Nanobody variants against a HicB-like antitoxin

The target is the HicB-like antitoxin of toxin-antitoxin system domain-containing protein from Treponema vincentii, possibly a single domain of it.

Target sequence: MRKMTYLAVFEPVGNGAYSIYFPNVLGCVSYGKNFQEAQAMAQEALELHIYGLEKDGDELPVENFSDIQVEAGDIVCAITIYPDVVKKQMDNRRVRTNCTIPYHLKRKAEAQGINFSQVLETALEELCS

Starting nanobody, numbered sequentially like the target: QVQLQESGGGLVQAGGSLRLSCAASGSLNSIFEYGWYRQAPGKQRELVAAIYNKGNEGYANSVKGRFTISRDNAANTVYLQMNSLKPEDTAVYYCNVLVYAEGGPFPEYWGQGTQVTVSS

The two are predicted to dock like this:
């Protein structure tokens, strides 16, 4: 299973909160109201950022664990993600799809309690197999 | 509140250099990140360089080795030195600032943009 690790810098910003950036992952920033939330938010931010880069065909940041500038009170965490797991989760998420069908079919289906989303999903799975 | 004004754009031949400046005013003690974005016609806006409060720098792969971000705290100014310019670098360049916020997400501020045109 493919994994990637990047360093995050957690900067204290008052009241137990942290601002977060990844020195080697351009534009990946986050925030947490306490350390536990900041860790979760750092994980999610990195996961979504890498997912976006791969989806767009962009080069991934080089893993680099040295030359990080920090000040007293900062916390450096190694954040590890599993991009293939993230991709599977994101590709299988439910999204809104708008469509129209003949009125008489809609009426009959609703009267029978048919779940339109489930029928559509099943049909697409069969057609795209 | 932070106010940003870019300058230094213009027309330049391929292989040439430009230095963009972004003068910042307002509540400068709260700045988390200075960033330079660019947007070419018909393209999405992209982050090309960032410098963080602690001095760490980051660059997009397309500009790494050619562009350098820096700041002058005495002048409240962030710079983008652009060397070895290519026609693909033609875009409107925007200065962006993220500020620290107590108890909330980062507020961000944008400049008006400066045009960079690189001719072949």
């Amino acid at each position: 299973m493919r994994k990637m690790t990047y360093l995050a810098v957690f900067e204290p910003v008052g009241n137990g909160a942290y601002s977060i950036y990844f020195p080697n992952v351009l534009g990946c920033v986050s925030y947490g109201k306490n350390f536990q939330e900041a860790q979760a938010m750092a994980q999610e931010a990195l996961e979504l950022h890498i997912y976006g880069l791969e989806k767009d065909g962009d080069e991934l940041p080089v893993e680099n664990f040295s030359d990080i500038q920090v000040e007293a009170g900062d916390i450096v965490c190694a954040i590890t993600i599993y991009p293939d797991v993230v991709k599977k989760q994101m590709d299988n998420r439910r999204v809104r799809t708008n469509c129209t069908i003949p009125y008489h079919l809609k009426r009959k289906a609703e009267a029978q309690g048919i779940n339109f989303s489930q029928v559509l999903e099943t049909a697409l799975e069969e057609l795209c197999s | 509140q932070v106010q940003l004004q870019e300058s230094g754009g213009g027309l330049v031949q391929a292989g040439g250099s430009l230095r963009l400046s972004c003068a910042a005013s307002g509540s400068l003690n709260s700045i988390f990140e200075y960033g330079w974005y660019r947007q070419a016609p018909g393209k999405q806006r992209e982050l090309v360089a960032a410098i963080y409060n602690k001095g760490n720098e980051g660059y997009a792969n397309s500009v790494k080795g050619r562009f350098t971000i820096s700041r002058d705290n005495a002048a409240n100014t962030v710079y983008l030195q652009m060397n070895s310019l290519k026609p693909e670098d033609t875009a409107v360049y925007y200065c962006n600032v993220l500020v620290y916020a107590e108890g909330g997400p980062f507020p961000e501020y944008w400049g008006q943009g400066t045009q960079v045109t690189v001719s072949s």

Every structure and binding outcome described here is predicted by computation, and none is measured.

The first variant changes E102F and F106N in the nanobody's CDR3. E102 grazes target N15 and Y31, while F106 rests against target S19, V29 and S30. The variant is a poorer predicted binder than the starting design, which remains the running best. F102 only skims target Y31, and N106 leans on that same ring. The nanobody shifts, and its F32 leaves target S19 and Y21. A small polar amide probably covers this strand surface less well than a phenyl ring.

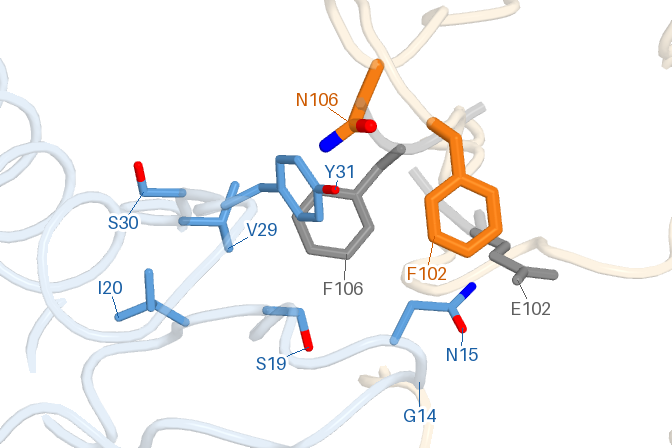
F106N and E102F near target S19, V29, S30 and Y31, with old side chains in gray, new ones in orange and target residues in blue. These views use one predicted model apiece and draw its polar contacts as dashes; a bond that most other predictions lack is treated as absent in the text.

G55Y in CDR2 comes with E102L. G55 lightly touches target Q69, and E102 brushes target N15 and Y31. Computed binding goes down. Y55 settles against target Q69 while L102 stays peripheral. Binder K54 loses its contact with target E71 and its salt bridge to D74, which may outweigh new hydrogen bonds from binder Y52 and N53.

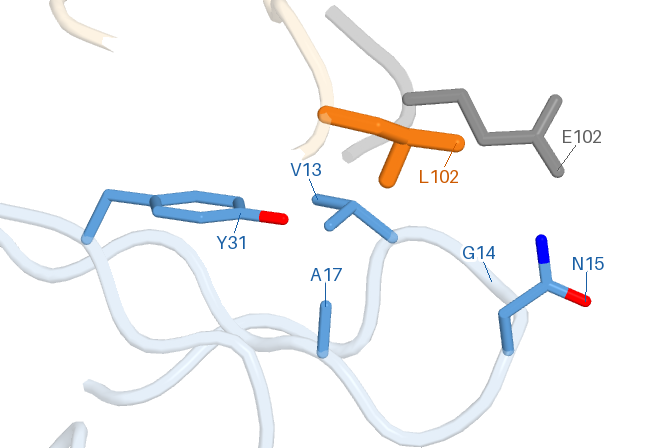
E102L beside target V13, N15 and Y31.

The next variant combines F32Y, Y100D and E102L. F32 in CDR1 lies across target S19, Y21 and V29. Y100 in CDR3 hydrogen-bonds to target E11 and covers V13 and S19, while E102 makes only glancing contact. The predicted effect is strongly negative. The nanobody cannot be placed reliably, so any explanation is tentative, but D100 would remove a ring and bring a negative charge near target E11.

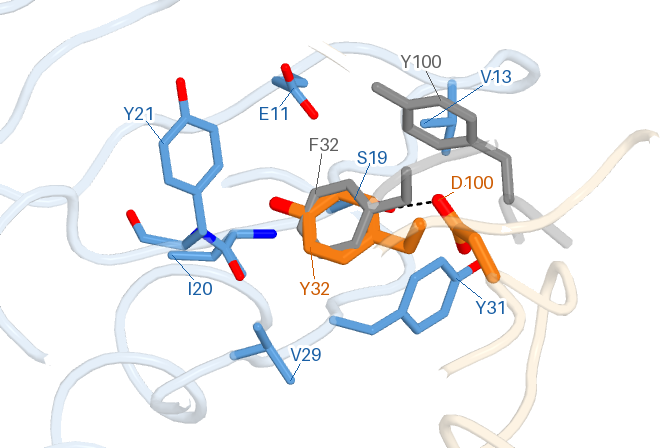
F32Y and Y100D with target E11, V13, S19, Y21 and V29.

F32Y is now paired with A101I in CDR3. F32 covers target S19, Y21 and V29, and A101 just reaches target Y31. This variant is predicted to bind more weakly. Neither new side chain holds a consistent contact, and binder Y100 moves from target E11 and S19 toward Y31. The added hydroxyl may be hard to accommodate where F32 fits.

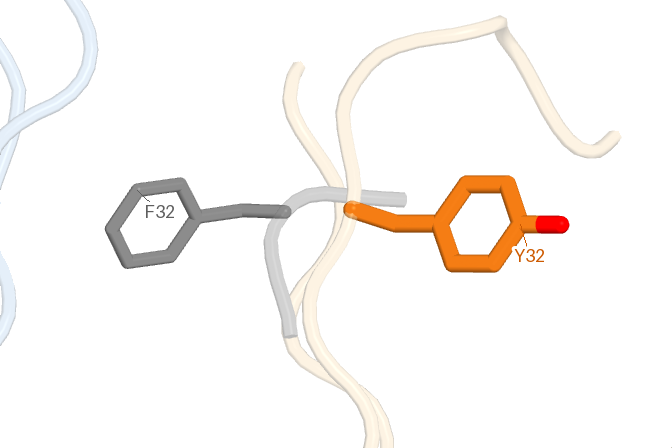
F32Y, with the old binder overlaid on the new pose and no target residue near enough to draw.

Two arginines enter CDR2 with N56R and Y59R. N56 hydrogen-bonds to target Y21 and the Q69 backbone and also contacts P23, whereas Y59 grazes target L26. The pair is predicted to be harmful. R56 still lies against target Y21 and P23 but loses the hydrogen bonds, and R59 remains marginal. Neither forms a salt bridge that might compensate.

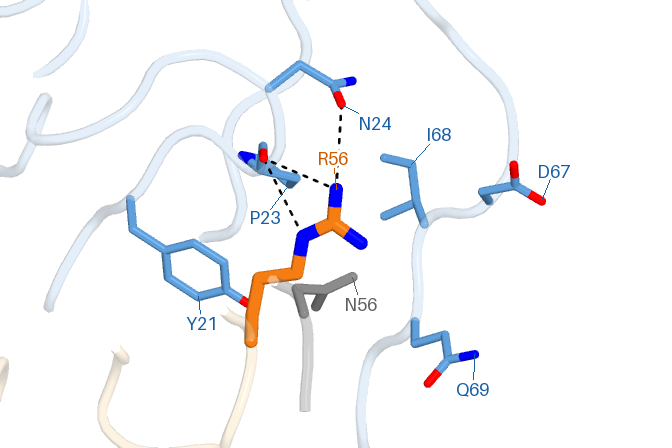
N56R among target Y21, P23 and Q69.

F32M, G58I and Y100I span the three CDRs. F32 sits on target S19, Y21 and V29, G58 skims target L26, and Y100 engages target E11, V13 and S19. Computed binding drops sharply. No dependable complex emerges, perhaps because aromatic contacts on the target's strands are removed together.

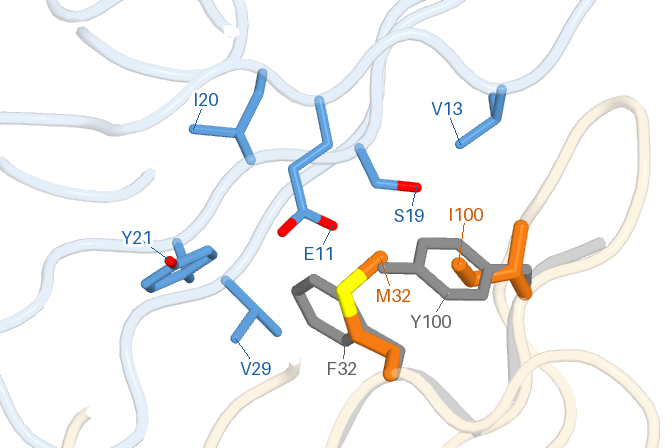
F32M and Y100I, overlaid on the earlier pose, near target E11, V13, S19, Y21 and V29.

Y52I and G55F both fall in CDR2, where Y52 rests against target Y21 and G55 brushes target Q69. The result is a much poorer predicted binder. Its placement is uncertain. Isoleucine may be a weak substitute for ring-to-ring contact, and phenylalanine may strain a loop that relies on glycine's flexibility.

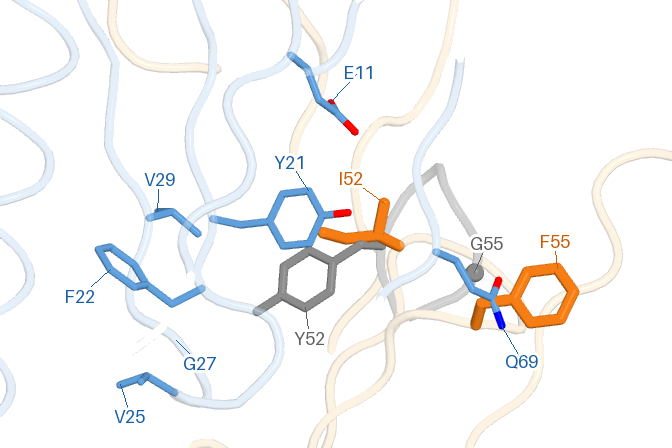
Y52I and G55F, overlaid on the earlier pose, near target Y21, V29 and Q69.

The following variant carries E33M in CDR1, K54H in CDR2 and A101V in CDR3. K54 forms salt bridges with target E11, E71 and D74, while E33 and A101 only graze target V29 and Y31, respectively. It is predicted to bind more tightly, and all three changes enter the running best. H54 hydrogen-bonds to target E11 and D74 and lies against E11 and E71. M33 and V101 make no lasting contact, and binder Y100 trades target E11 and S19 for Y31. The acidic cluster seems to accept a compact hydrogen-bonding ring in place of salt bridges, though the gain cannot be assigned to one change.

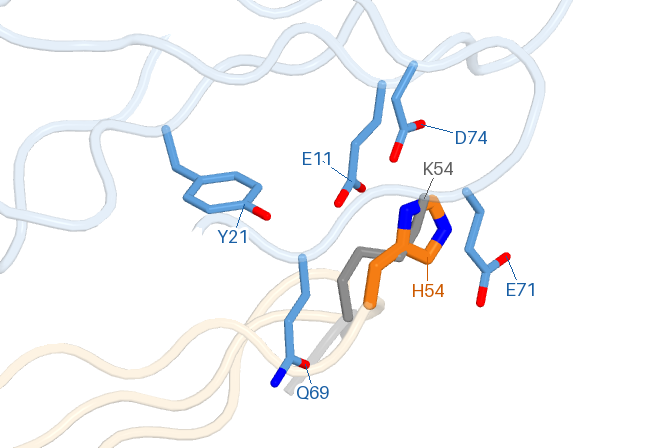
K54H beside target E11, E71 and D74.

N56W and G58N are made in CDR2 of this design. N56 hydrogen-bonds to target Y21 and the Q69 backbone, and G58 lightly touches target P23 and L26. Computed binding goes up, so both changes carry forward. W56 spreads across target Y21, P23, D67, I68 and Q69 and hydrogen-bonds to the P23 backbone. N58 bonds to the target's F22 backbone and rests on L26. Both plausibly contribute, since each adds buried surface and a polar link to the main chain.

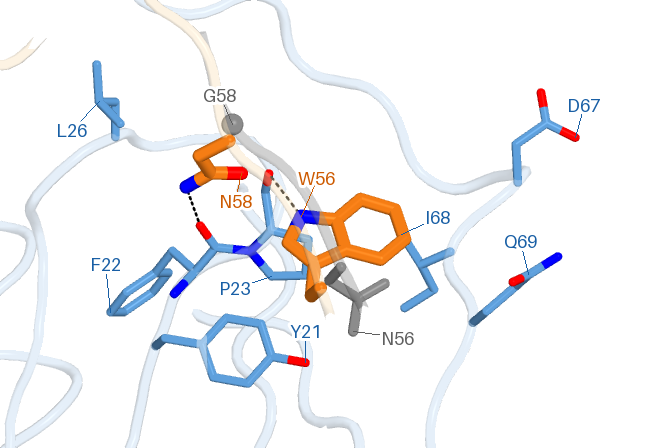
N56W and G58N with target Y21, F22, P23, L26, D67, I68 and Q69.

H54L and N58V come next. H54 contacts target E11 and E71 and hydrogen-bonds to D74, while N58 holds the target's F22 backbone and L26. The pair is predicted to be very harmful. The nanobody docks differently, with L54 skimming target Y31 and V58 skimming target K33. Neither side chain can hydrogen-bond, which probably removes anchors for the earlier orientation.

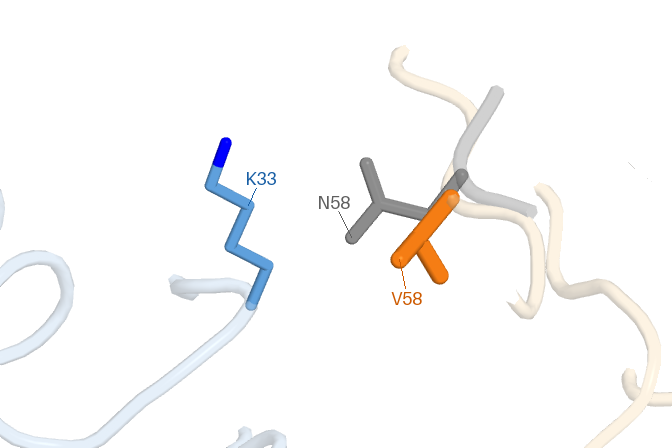
N58V near target K33, with the old binder overlaid on the new pose.

Y52L and W56P replace the CDR2 rings that meet target Y21, of which W56 also spans P23 and D67 to Q69. This variant is predicted to bind far more weakly. L52 touches target Y21 and V29, but P56 keeps only Y21. The nanobody slides, carrying its F32 from target S19 and Y21 to S30 and Y31. Proline lacks tryptophan's breadth and hydrogen-bond donor, and may also distort the loop.

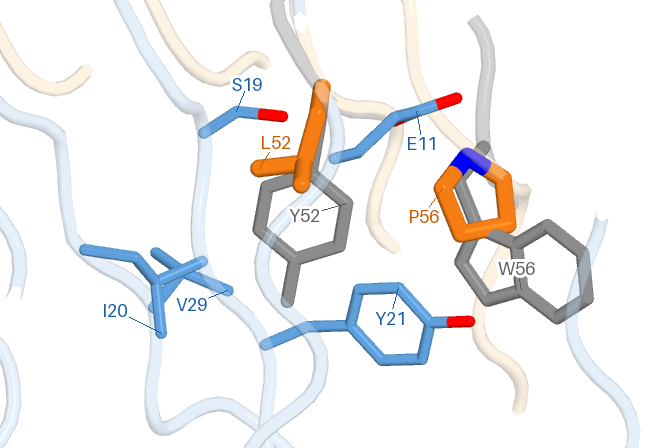
W56P and Y52L near target S19, Y21 and V29, with the old binder overlaid on the new pose.

Y52R and N58D put charges into CDR2. Y52 lies against target Y21, and N58 bonds to the target's F22 backbone beside L26. The predicted effect is large and negative. No reliable arrangement is found. Besides the loss of the ring, aspartate could not donate a hydrogen bond to a backbone carbonyl as asparagine can.

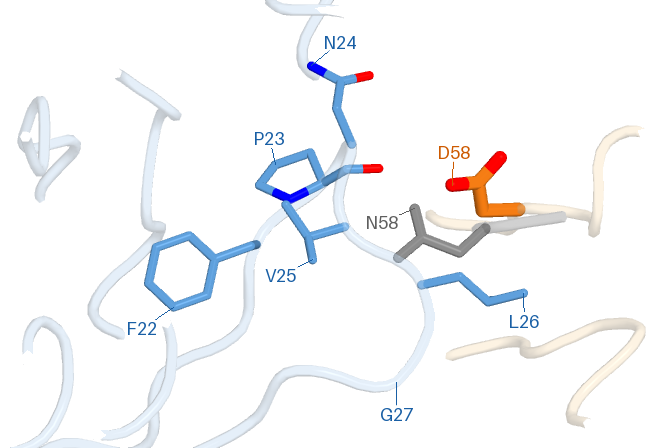
N58D beside target F22, P23 and L26.

In CDR3, Y100H accompanies G103V. Y100 now rests on target V13 and Y31, and G103 brushes Y31. The variant is a better predicted binder and becomes the running best. H100 keeps target V13 and adds a hydrogen bond to S19. V103 has no persistent contact, but binder E102 settles against target N15. The shorter polar ring may suit the serine, while valine may help shape the loop.

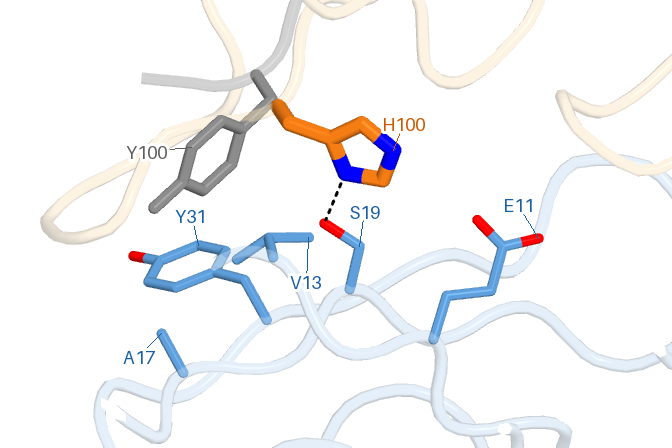
Y100H with target V13, S19 and Y31.

V103G restores the glycine, together with G104E. V103 has no regular partner on the target, and G104 grazes target Y31. Computed binding falls. Both new residues only skim Y31, while binder E102 and P105 loosen from target N15 and Y31, respectively. This suggests that the loop tip matters through the way it positions its neighbors.

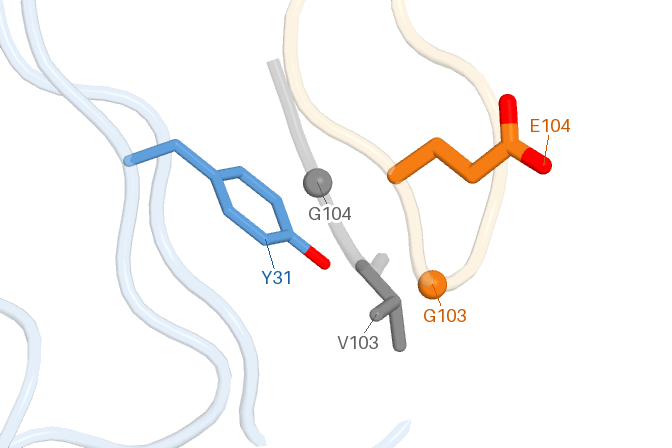
G104E and V103G near target Y31.

Y52M, E102H and F106N are tested together. Y52 meets target Y21, E102 now hydrogen-bonds to target N15, and F106 covers target S19, V29, S30 and Y31. The combination is predicted to bind much more weakly. The model gives no trustworthy placement, plausibly because aromatic contacts are lost from both CDR2 and CDR3.

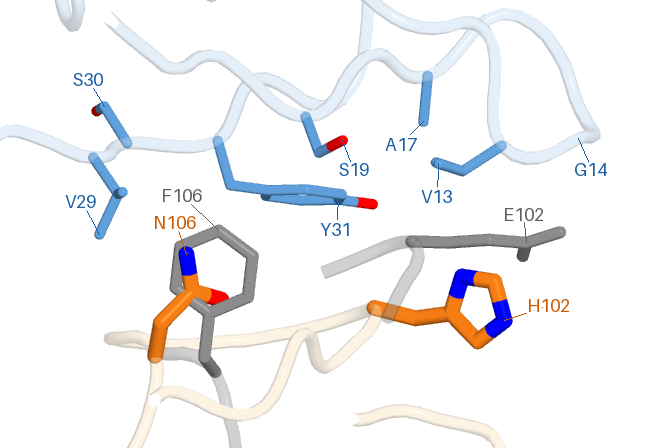
E102H and F106N near target S19, V29, S30 and Y31.

N53R in CDR2 is paired with G104A in CDR3. The old residues lightly touch target E11 and Y31, respectively. The predicted effect is negative. R53 gains a salt bridge to target E11 and A104 stays marginal, yet binder E102 no longer nestles against target N15. As with G104E, replacing the glycine may disturb the loop, though the arginine could also carry a cost.

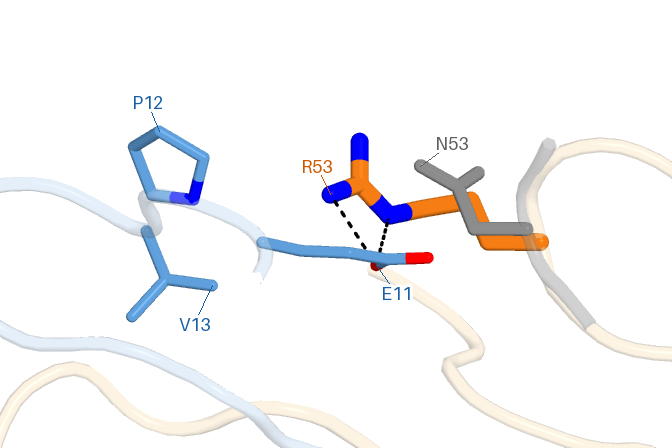
N53R beside target E11, P12 and V13.

W56F comes with P105W in CDR3. W56 spans target Y21, P23, D67 and I68 and bonds to the P23 backbone, while P105 rests on target Y31. Computed binding goes down steeply. F56 retains only target Y21 and P23, and W105 finds no stable partner. Binder N61 and E102 lose their hydrogen bonds to target E59 and N15. Phenylalanine lacks the indole's reach and NH, and removing proline may loosen CDR3.

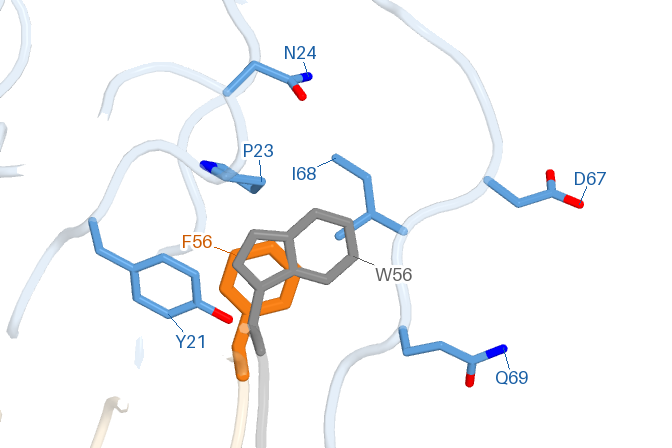
W56F with target Y21, P23, D67 and I68.

N58T is combined with H100L. N58 now bonds to the target's P23 backbone and contacts L26, and H100 touches target V13 and bonds to S19. This variant is a poorer predicted binder. T58 preserves asparagine's contacts, whereas L100 keeps target V13 without the S19 bond, and binder E102 eases away from target N15. That points tentatively to position 100.

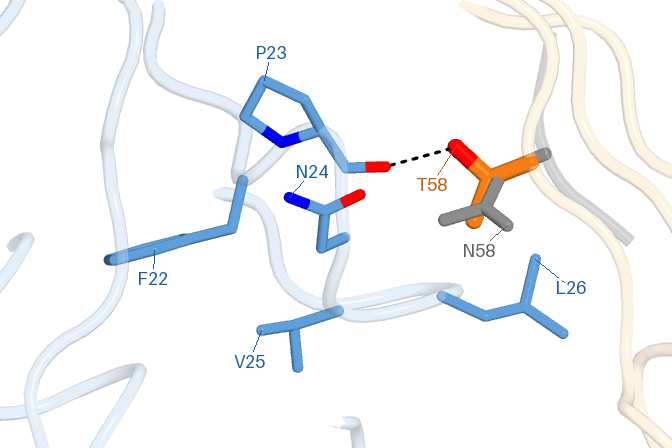
N58T beside target P23 and L26.

The overall best design carries E33M, K54H, N56W, G58N, Y100H, A101V and G103V. It is a far better predicted binder than the start, and its interface is modelled with confidence.

Final sequence: QVQLQESGGGLVQAGGSLRLSCAASGSLNSIFMYGWYRQAPGKQRELVAAIYNHGWENYANSVKGRFTISRDNAANTVYLQMNSLKPEDTAVYYCNVLVHVEVGPFPEYWGQGTQVTVSS

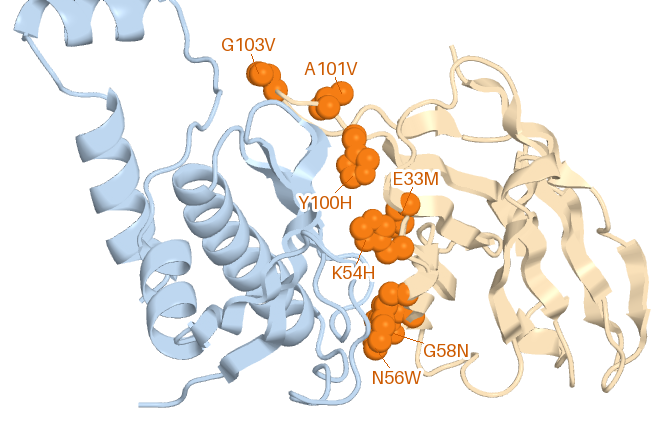
The whole final complex, with the target in pale blue, the binder in pale orange and the side chains that differ from the start as orange spheres.

The predictions favor aromatic cover over the target's strands and adjoining loops, although changes always came in groups and individual roles are inferred. Binder F32 and Y52 meet target Y21, F106 covers target S19 and V29 to Y31, and the broad ring of W56 reaches from target Y21 and P23 to D67 and I68.

Around these rings, the models favor compact hydrogen-bonding side chains: H54 at the target's acidic E11, E71 and D74, N58 at its P23 backbone, H100 at its S19 and E102 at its N15. Framework L47 and N61 add contacts with target L26 and E59, and keeping V103, G104 and P105 appears to hold CDR3 in place by target Y31.

The predictions argue against replacing the rings at binder positions 32, 52, 56 and 106, putting purely nonpolar side chains at 54 or 100, or enlarging G55 or G104. Variants that add arginine also fare worse, even when a new salt bridge forms.